Side-chain substitutions in a minibinder against DinB

The site posed a mixed chemical problem: greasy and aromatic side chains, which favor burial, lay beside histidines, amides and charged groups, which need polar partners once water is displaced. The target was the damage-inducible protein DinB from the Bacteroidota/Chlorobiota group, and the binder was a helical protein of 91 residues. All structures and outcomes were computed from predicted interfaces, and none was measured.

Target sequence: MKEHFLKLFEYNNWANNKILEIILKENDFPQIALKYFSHLLIAEKTWMVRIKSKEVPSNDFWPEISKNEFRELINKNINEYLELINNSNDKLFDEKIKYKTSKGIEFDSTLKDILTHISMHSMYHRGQVNTALRNSGLEPVNIDFITYTRI

Starting binder: SSPRTLIRKLFEYAVVPIDAAYFGRGFVFDPEGEKKMVQEILDEMDAIVEKYPGLPPEVVASARALRRAVEEGRPEEASAIALAASRALRQ

Predicted complex (target, then binder):
Amino acid sequence: MKEHFLKLFEYNNWANNKILEIILKENDFPQIALKYFSHLLIAEKTWMVRIKSKEVPSNDFWPEISKNEFRELINKNINEYLELINNSNDKLFDEKIKYKTSKGIEFDSTLKDILTHISMHSMYHRGQVNTALRNSGLEPVNIDFITYTRI
Amino acid sequence: SSPRTLIRKLFEYAVVPIDAAYFGRGFVFDPEGEKKMVQEILDEMDAIVEKYPGLPPEVVASARALRRAVEEGRPEEASAIALAASRALRQ
Repeated sequence: MKEHFLKLFEYNNWANNKILEIILKENDFPQIALKYFSHLLIAEKTWMVRIKSKEVPSNDFWPEISKNEFRELINKNINEYLELINNSNDKLFDEKIKYKTSKGIEFDSTLKDILTHISMHSMYHRGQVNTALRNSGLEPVNIDFITYTRI
Repeated sequence: SSPRTLIRKLFEYAVVPIDAAYFGRGFVFDPEGEKKMVQEILDEMDAIVEKYPGLPPEVVASARALRRAVEEGRPEEASAIALAASRALRQ
């Protein structure tokens, strides 16, 4: 399980940096796409807080983040996830983590299901970023996972 | 930016969150967050329409039709209005 999650989160970092490159380059990057990108990065951060069994400090999952703050958030998120995954094993991936939703409802989920959810959630919202780019007349970013595997 | 450019971008921006919040086309992670973004866009459109009374009547009518379609639970019509209005305002 470790090598699989390392690859997924290294891909996640690569894809987030591809989008960041366009954000930094484009003077008129669509504001709605910035909101989706902000949301996926905040969700990654929030899930790390939940994995560490800490209280989530804010309920704003759709904040406006400055362009300078995106790089810091991407780097902090990936460093924490790679550290977590590298320090895990199959037994720890099967352990349940107790957490609360934004509505205060308590659940538990295995670490492997949480990591899988984060990977899927970020990919879904990066898809929305690409749709918003196309709707604005900009070229969507090629962040296909299979393309990444050929690098 | 001109009021024409501002409202064109709001029509364009509405398409993705309307599709996510209301169509149910595959899975949606945070439908309430998507609905909130739609509402914020509609409120900004109303503010621009009020602030700039010189906007073309068809643009004002499209903004009102979009809100009505969202509020009356017609998401396919809402998405079509938003996309068509955005395209019309580009040229």

The starting design met the target mainly through its first two helices and the loop between them. Each candidate was built from, and compared with, the best design so far, termed the reference. All substitutions were in the binder.

1. After S1Q+M37L, the predicted affinity for the target was higher. Binder L37, in helix 2, lay against target K35, Y36 and W62, as methionine had, and the N-terminal Q1 grazed target D28, where serine had made no lasting contact. Leucine may have filled the aromatic patch with less loss of flexibility, although its effect was not isolated. Both substitutions entered the reference.

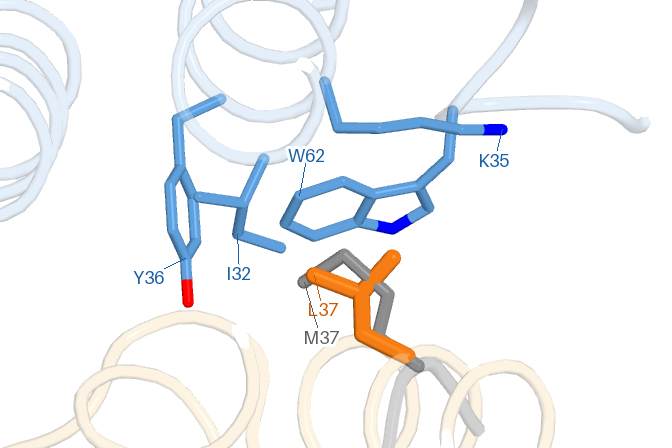
Binder M37L beside target K35, Y36 and W62, with the old side chain gray, the new one orange and target residues blue. Throughout, dashed lines are the polar contacts of just the one model drawn; the text goes by what most predictions agree on, which may be fewer bonds.

2. With P17R+E34D in place, the binder was predicted to underperform the reference by a wide margin, and no reliable complex emerged. Binder P17, in helix 1, had rested on target I32, while E34, in helix 2, had hydrogen-bonded to target Y36 and Q128. Arginine may have suited the nonpolar contact poorly, and the shorter aspartate may have fallen short of its partners.

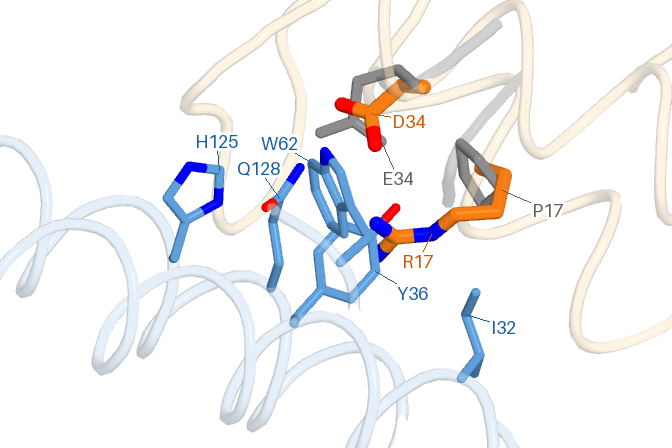
Binder P17R+E34D, laid onto the earlier pose, near target I32, Y36 and Q128.

3. In the E12K+Y13F+V28Q+L37F variant, predicted binding was far weaker than in the reference, and the binder's position was uncertain. Binder E12 had hydrogen-bonded to the backbone of target S136, Y13 had covered target P30, Q31 and I32, and V28 had only brushed target Y124. Charge reversal at 12 or extra bulk at 37 could each have disturbed the fit.

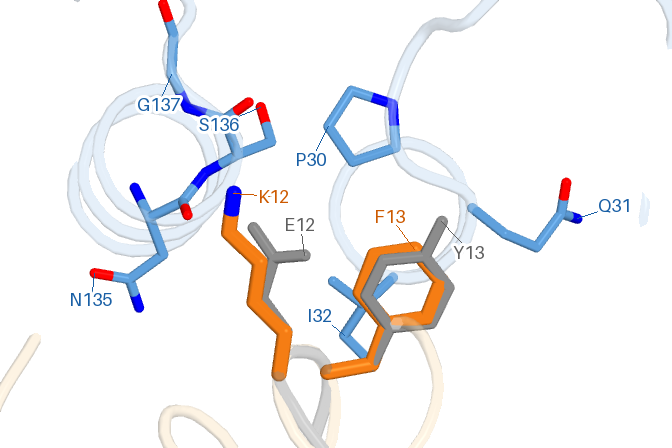
Binder E12K and Y13F, laid onto the earlier pose, near target P30, Q31, I32, N135 and S136.

4. When V15A+E34V+E40A was modeled, the complex was greatly destabilized and had no dependable geometry. Binder V15 and E40 had been marginal contacts, with target N135 and K35 respectively. E34V was thus the likeliest cause, since a valine side chain cannot accept hydrogen bonds from target Y36 and Q128.

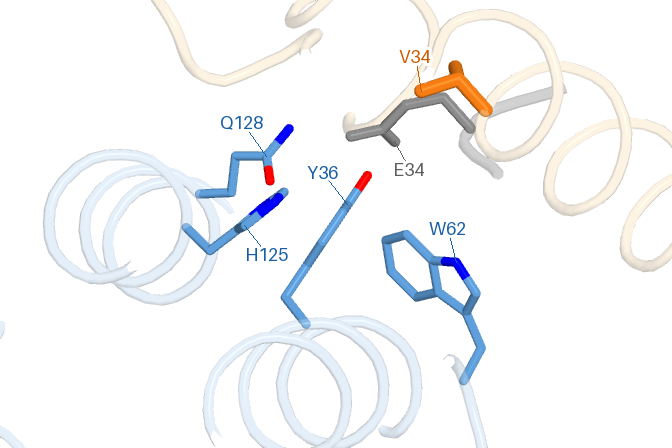
Binder E34V, laid onto the earlier pose, near target Y36, W62 and Q128.

5. After F29L+G33P, the computed affinity was much lower, and the binder could not be placed with confidence. Both positions lay in helix 2, where binder F29 had covered target H117, M120, H121 and Y124, and G33 had skimmed target W62. Leucine offered less surface, but proline, which lacks a backbone NH, may also have distorted the helix.

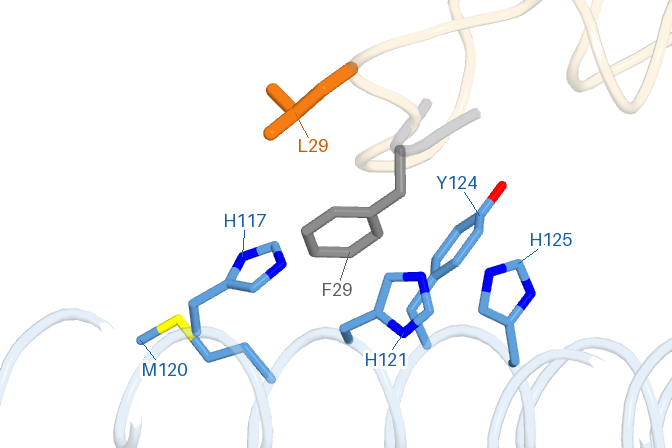
Binder F29L near target H117, M120, H121 and Y124.

6. With F29E+E58D in place, the binder was predicted roughly to match the reference. Binder E29 replaced broad aromatic packing with hydrogen bonds to target H39, H121 and H125, while position 58 stayed outside the interface. Binder V16 gained target A132, but E12 lost target N135 and S136. The histidines appeared to accept a carboxylate, so a ring at 29 was not essential. The reference was unchanged.

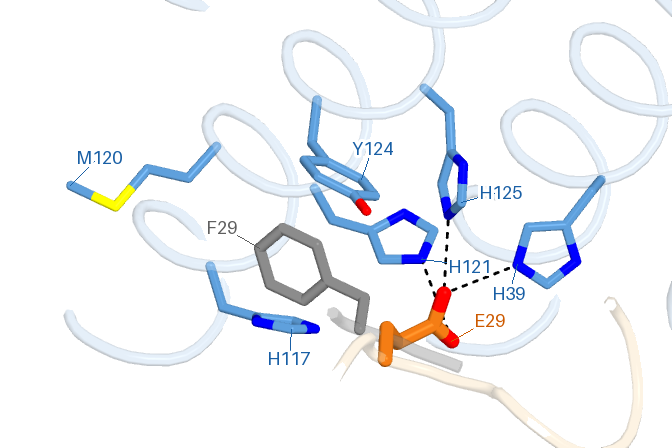
Binder F29E beside target H39, H121 and H125.

7. In the E12K+Y13V+G33Q variant, modeled binding was far weaker than in the reference, with no credible arrangement of the chains. Valine probably could not span target P30, Q31 and I32 as the ring of binder Y13 had. The reversed charge near target S136 and the added side chain near target W62 may also have contributed.

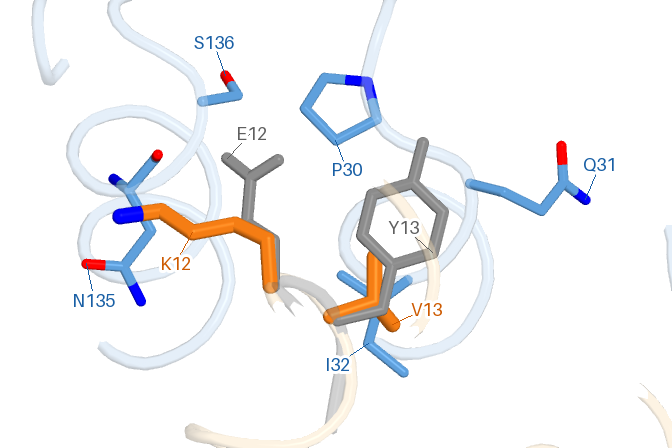
Binder E12K and Y13V, laid onto the earlier pose, near target P30, Q31, I32 and S136.

8. When F27Q+F29Y+E34D+R90E was modeled, the complex was severely destabilized and its geometry unresolved. Binder F27 had lightly touched target Y124, F29 had lain beside it, and R90, in helix 4, had hydrogen-bonded to the backbone of target N135, which a charged glutamate could not reproduce. Shortening E34 again accompanied a large loss, though the causes could not be separated.

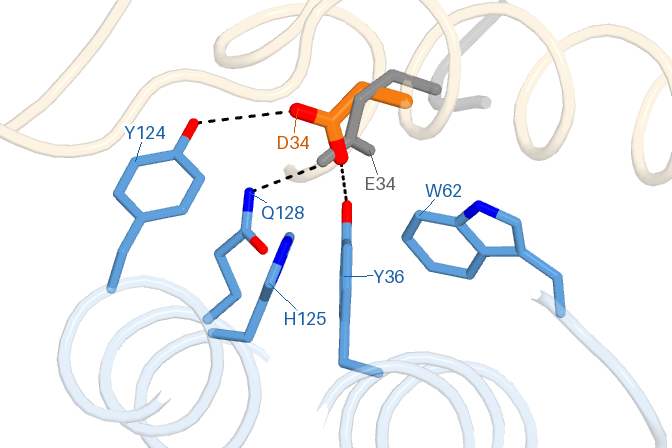
Binder E34D near target Y36, W62 and Q128.

9. After A20G+V28D+F29E+I48L, the predicted affinity was higher. Binder D28 now hydrogen-bonded to target H39, H121 and H125, E29 formed a salt bridge with target R50, and F27 settled onto target M120 and H121. G20 only grazed target Q128, L48 made no contact, and binder E12 and D30 lost their hydrogen bonds to target S136 and W62. Unlike candidate 6, this design served the histidines and the arginine with separate acids, which may explain the gain. All four substitutions were kept.

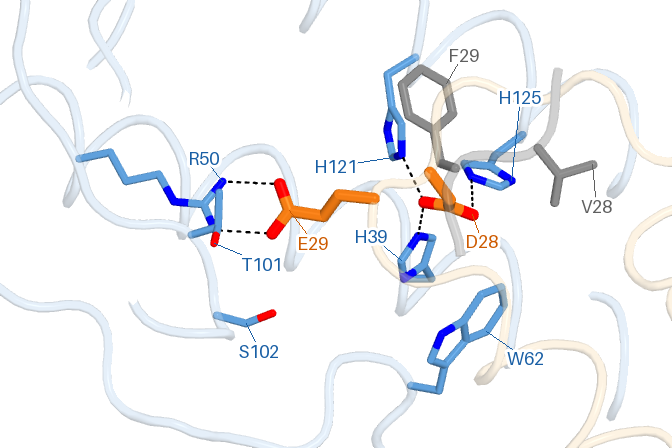
Binder V28D and F29E near target H39, R50, H121 and H125, with the old binder laid onto the new pose.

10. With V15H+P17Y in place, the binder was predicted to fall far below the reference, and no trustworthy complex was obtained. Binder V15 had just reached target N135, and P17 had sat against target I32. As with arginine in candidate 2, a large side chain at 17 may have crowded the interface, although V15H added bulk as well.

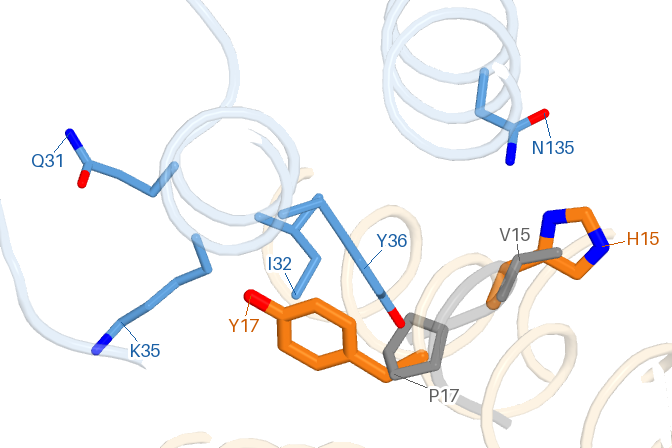
Binder V15H+P17Y, laid onto the earlier pose, near target I32, Y36 and N135.

11. In the R25P+E71D+L83K variant, predicted binding was much stronger than in the reference. Binder P25, in the loop, packed against target Y124, which arginine had scarcely reached; positions 71 and 83 made no contact. Binder D30 gained target F61 and a hydrogen bond to target W62, F27 exchanged target M120 for H125, and D28 released target H39 and H121. Proline may have stiffened the loop while offering tyrosine a nonpolar face. All three substitutions were carried forward.

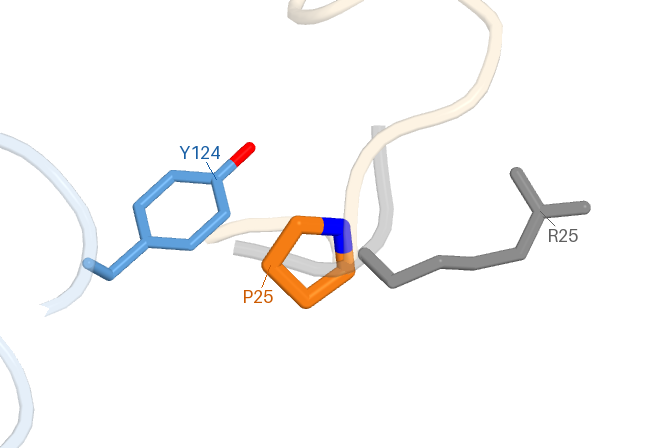
Binder R25P beside target Y124.

12. When F23L+P31I was modeled, the complex was stabilized, although neither position touched the target before or after. Binder D30 gained a hydrogen bond to target H39 and F27 reached target H117, while the contacts of P25 with target Y124, F27 with target H125 and D30 with target F61 lapsed. The effect was presumably indirect, perhaps a reshaping of helix 2 once its proline was removed. Both substitutions were retained.

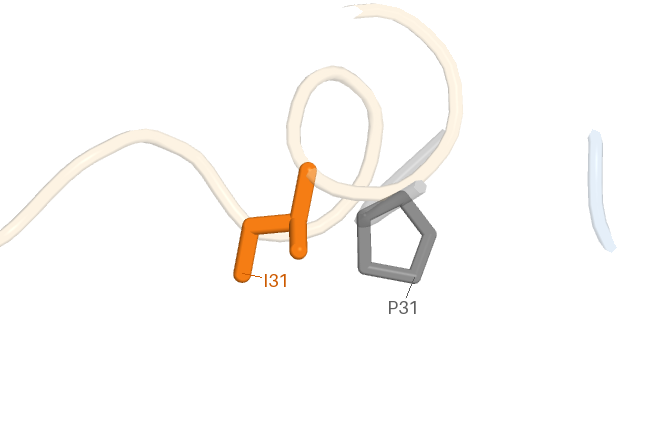
Binder P31I, with no target residue close enough to be drawn.

13. After E12D+D30E, the computed affinity was much lower. Binder D30 had hydrogen-bonded to target H39, H121 and H125 and packed against target W62. E30 kept the bonds to H39 and H121 but lost H125 and W62, and binder F27 left target H117. Position 12 remained peripheral, so the extra methylene at 30 was the more probable cause: the histidine cluster seemed to require the right reach as well as the right charge.

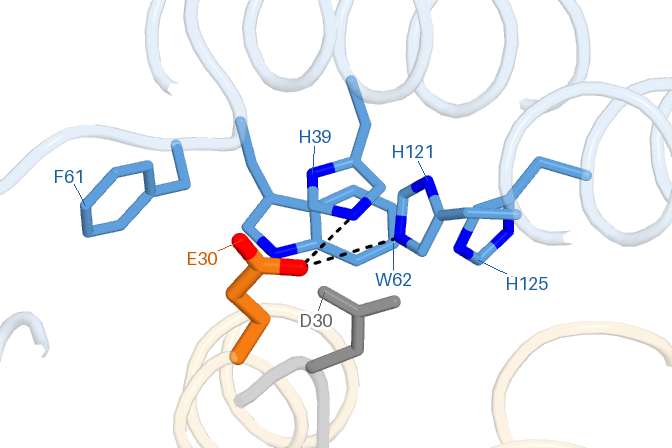
Binder D30E near target H39, W62, H121 and H125.

14. With F27M+L37D in place, the binder was predicted to underperform the reference greatly, and its placement became unreliable. Binder F27 had lain against target H117, H121 and Y124, and L37 against target K35, Y36 and W62. Methionine lacked a flat ring, and aspartate put a charge on a largely aromatic patch. Either could have accounted for the loss.

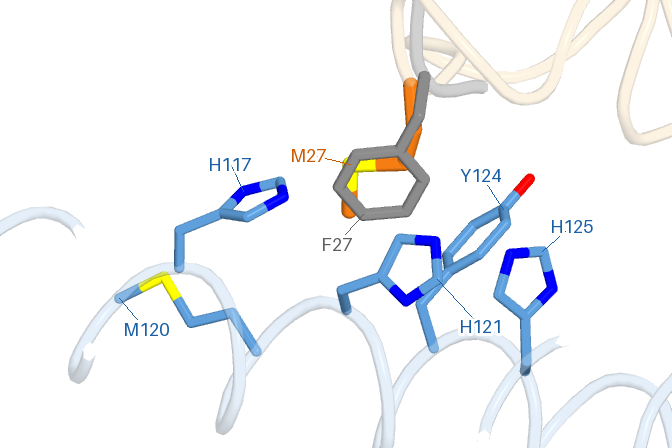
Binder F27M near target H117, H121 and Y124.

15. In the V16H+G33W variant, modeled binding was weaker than in the reference. Binder H16 reached target I32 and N135 but gave up Q128, and W33 spread over target K35, Y36, H39 and W62. Meanwhile, binder P17 and L37 lost target Y36, and E34 lost target W62. The bulkier side chains apparently displaced existing packing as they made their own.

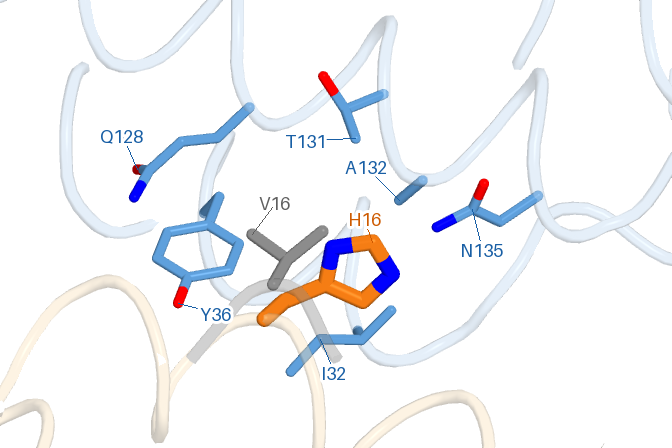
Binder V16H near target I32, Y36, Q128, T131, A132 and N135.

16. When E12K+F27Y+R90K was modeled, the complex was destabilized. Binder Y27 kept the partners of phenylalanine, and position 12 still only skirted target N135 and S136. K90 lost the hydrogen bond that arginine had made to the backbone of target N135; binder Y13 also left target Q31, while P25 regained target Y124. The lost bond offered a plausible explanation, though the new hydroxyl or reversed charge may have contributed.

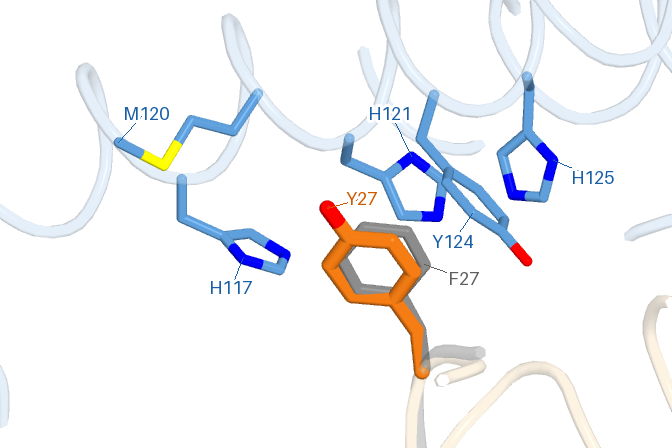
Binder F27Y near target H117, H121 and Y124.

Candidate 12 was the best design overall, with a confidently modeled interface and far stronger predicted binding than the start. It carried S1Q+A20G+F23L+R25P+V28D+F29E+P31I+M37L+I48L+E71D+L83K.

Final binder: QSPRTLIRKLFEYAVVPIDGAYLGPGFDEDIEGEKKLVQEILDEMDALVEKYPGLPPEVVASARALRRAVDEGRPEEASAIAKAASRALRQ

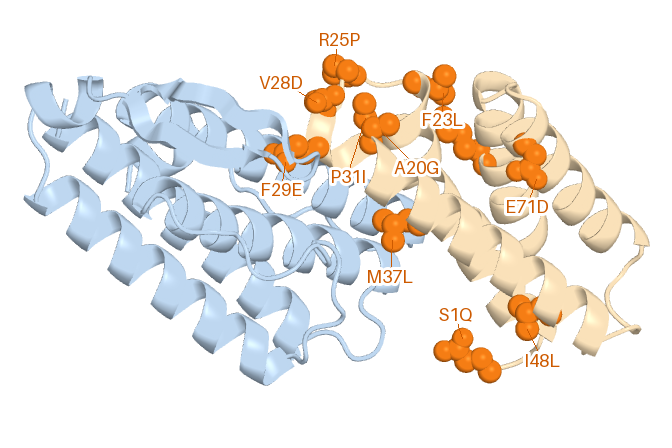
The final complex, with the target pale blue, the binder pale orange and side chains differing from the start shown as orange spheres.

The predictions favored a binder that met the polar center of this site with acids. In the final model, binder D30 engaged target H39, H121 and H125, D28 paired with target K103, E29 with target R50 and S102, and E34 with target Y36 and Q128. Around them lay well-fitted packing: binder F27 on target H117, H121 and Y124, L37 on target K35, Y36 and W62, Y13 on target P30 to I32, and compact V16 and P17 near target Y36. At the edges, binder K9 paired with target D28, and R90 bonded to the backbone of target N135. Proline at binder position 25 and isoleucine at 31 accompanied predicted gains.

The predictions disfavored lengthening binder D30, shortening E34 or removing its charge, enlarging positions 16, 17 or 33, charging position 37, and replacing Y13, F27 or R90. Because every candidate combined substitutions, these preferences remained inferences about individual positions.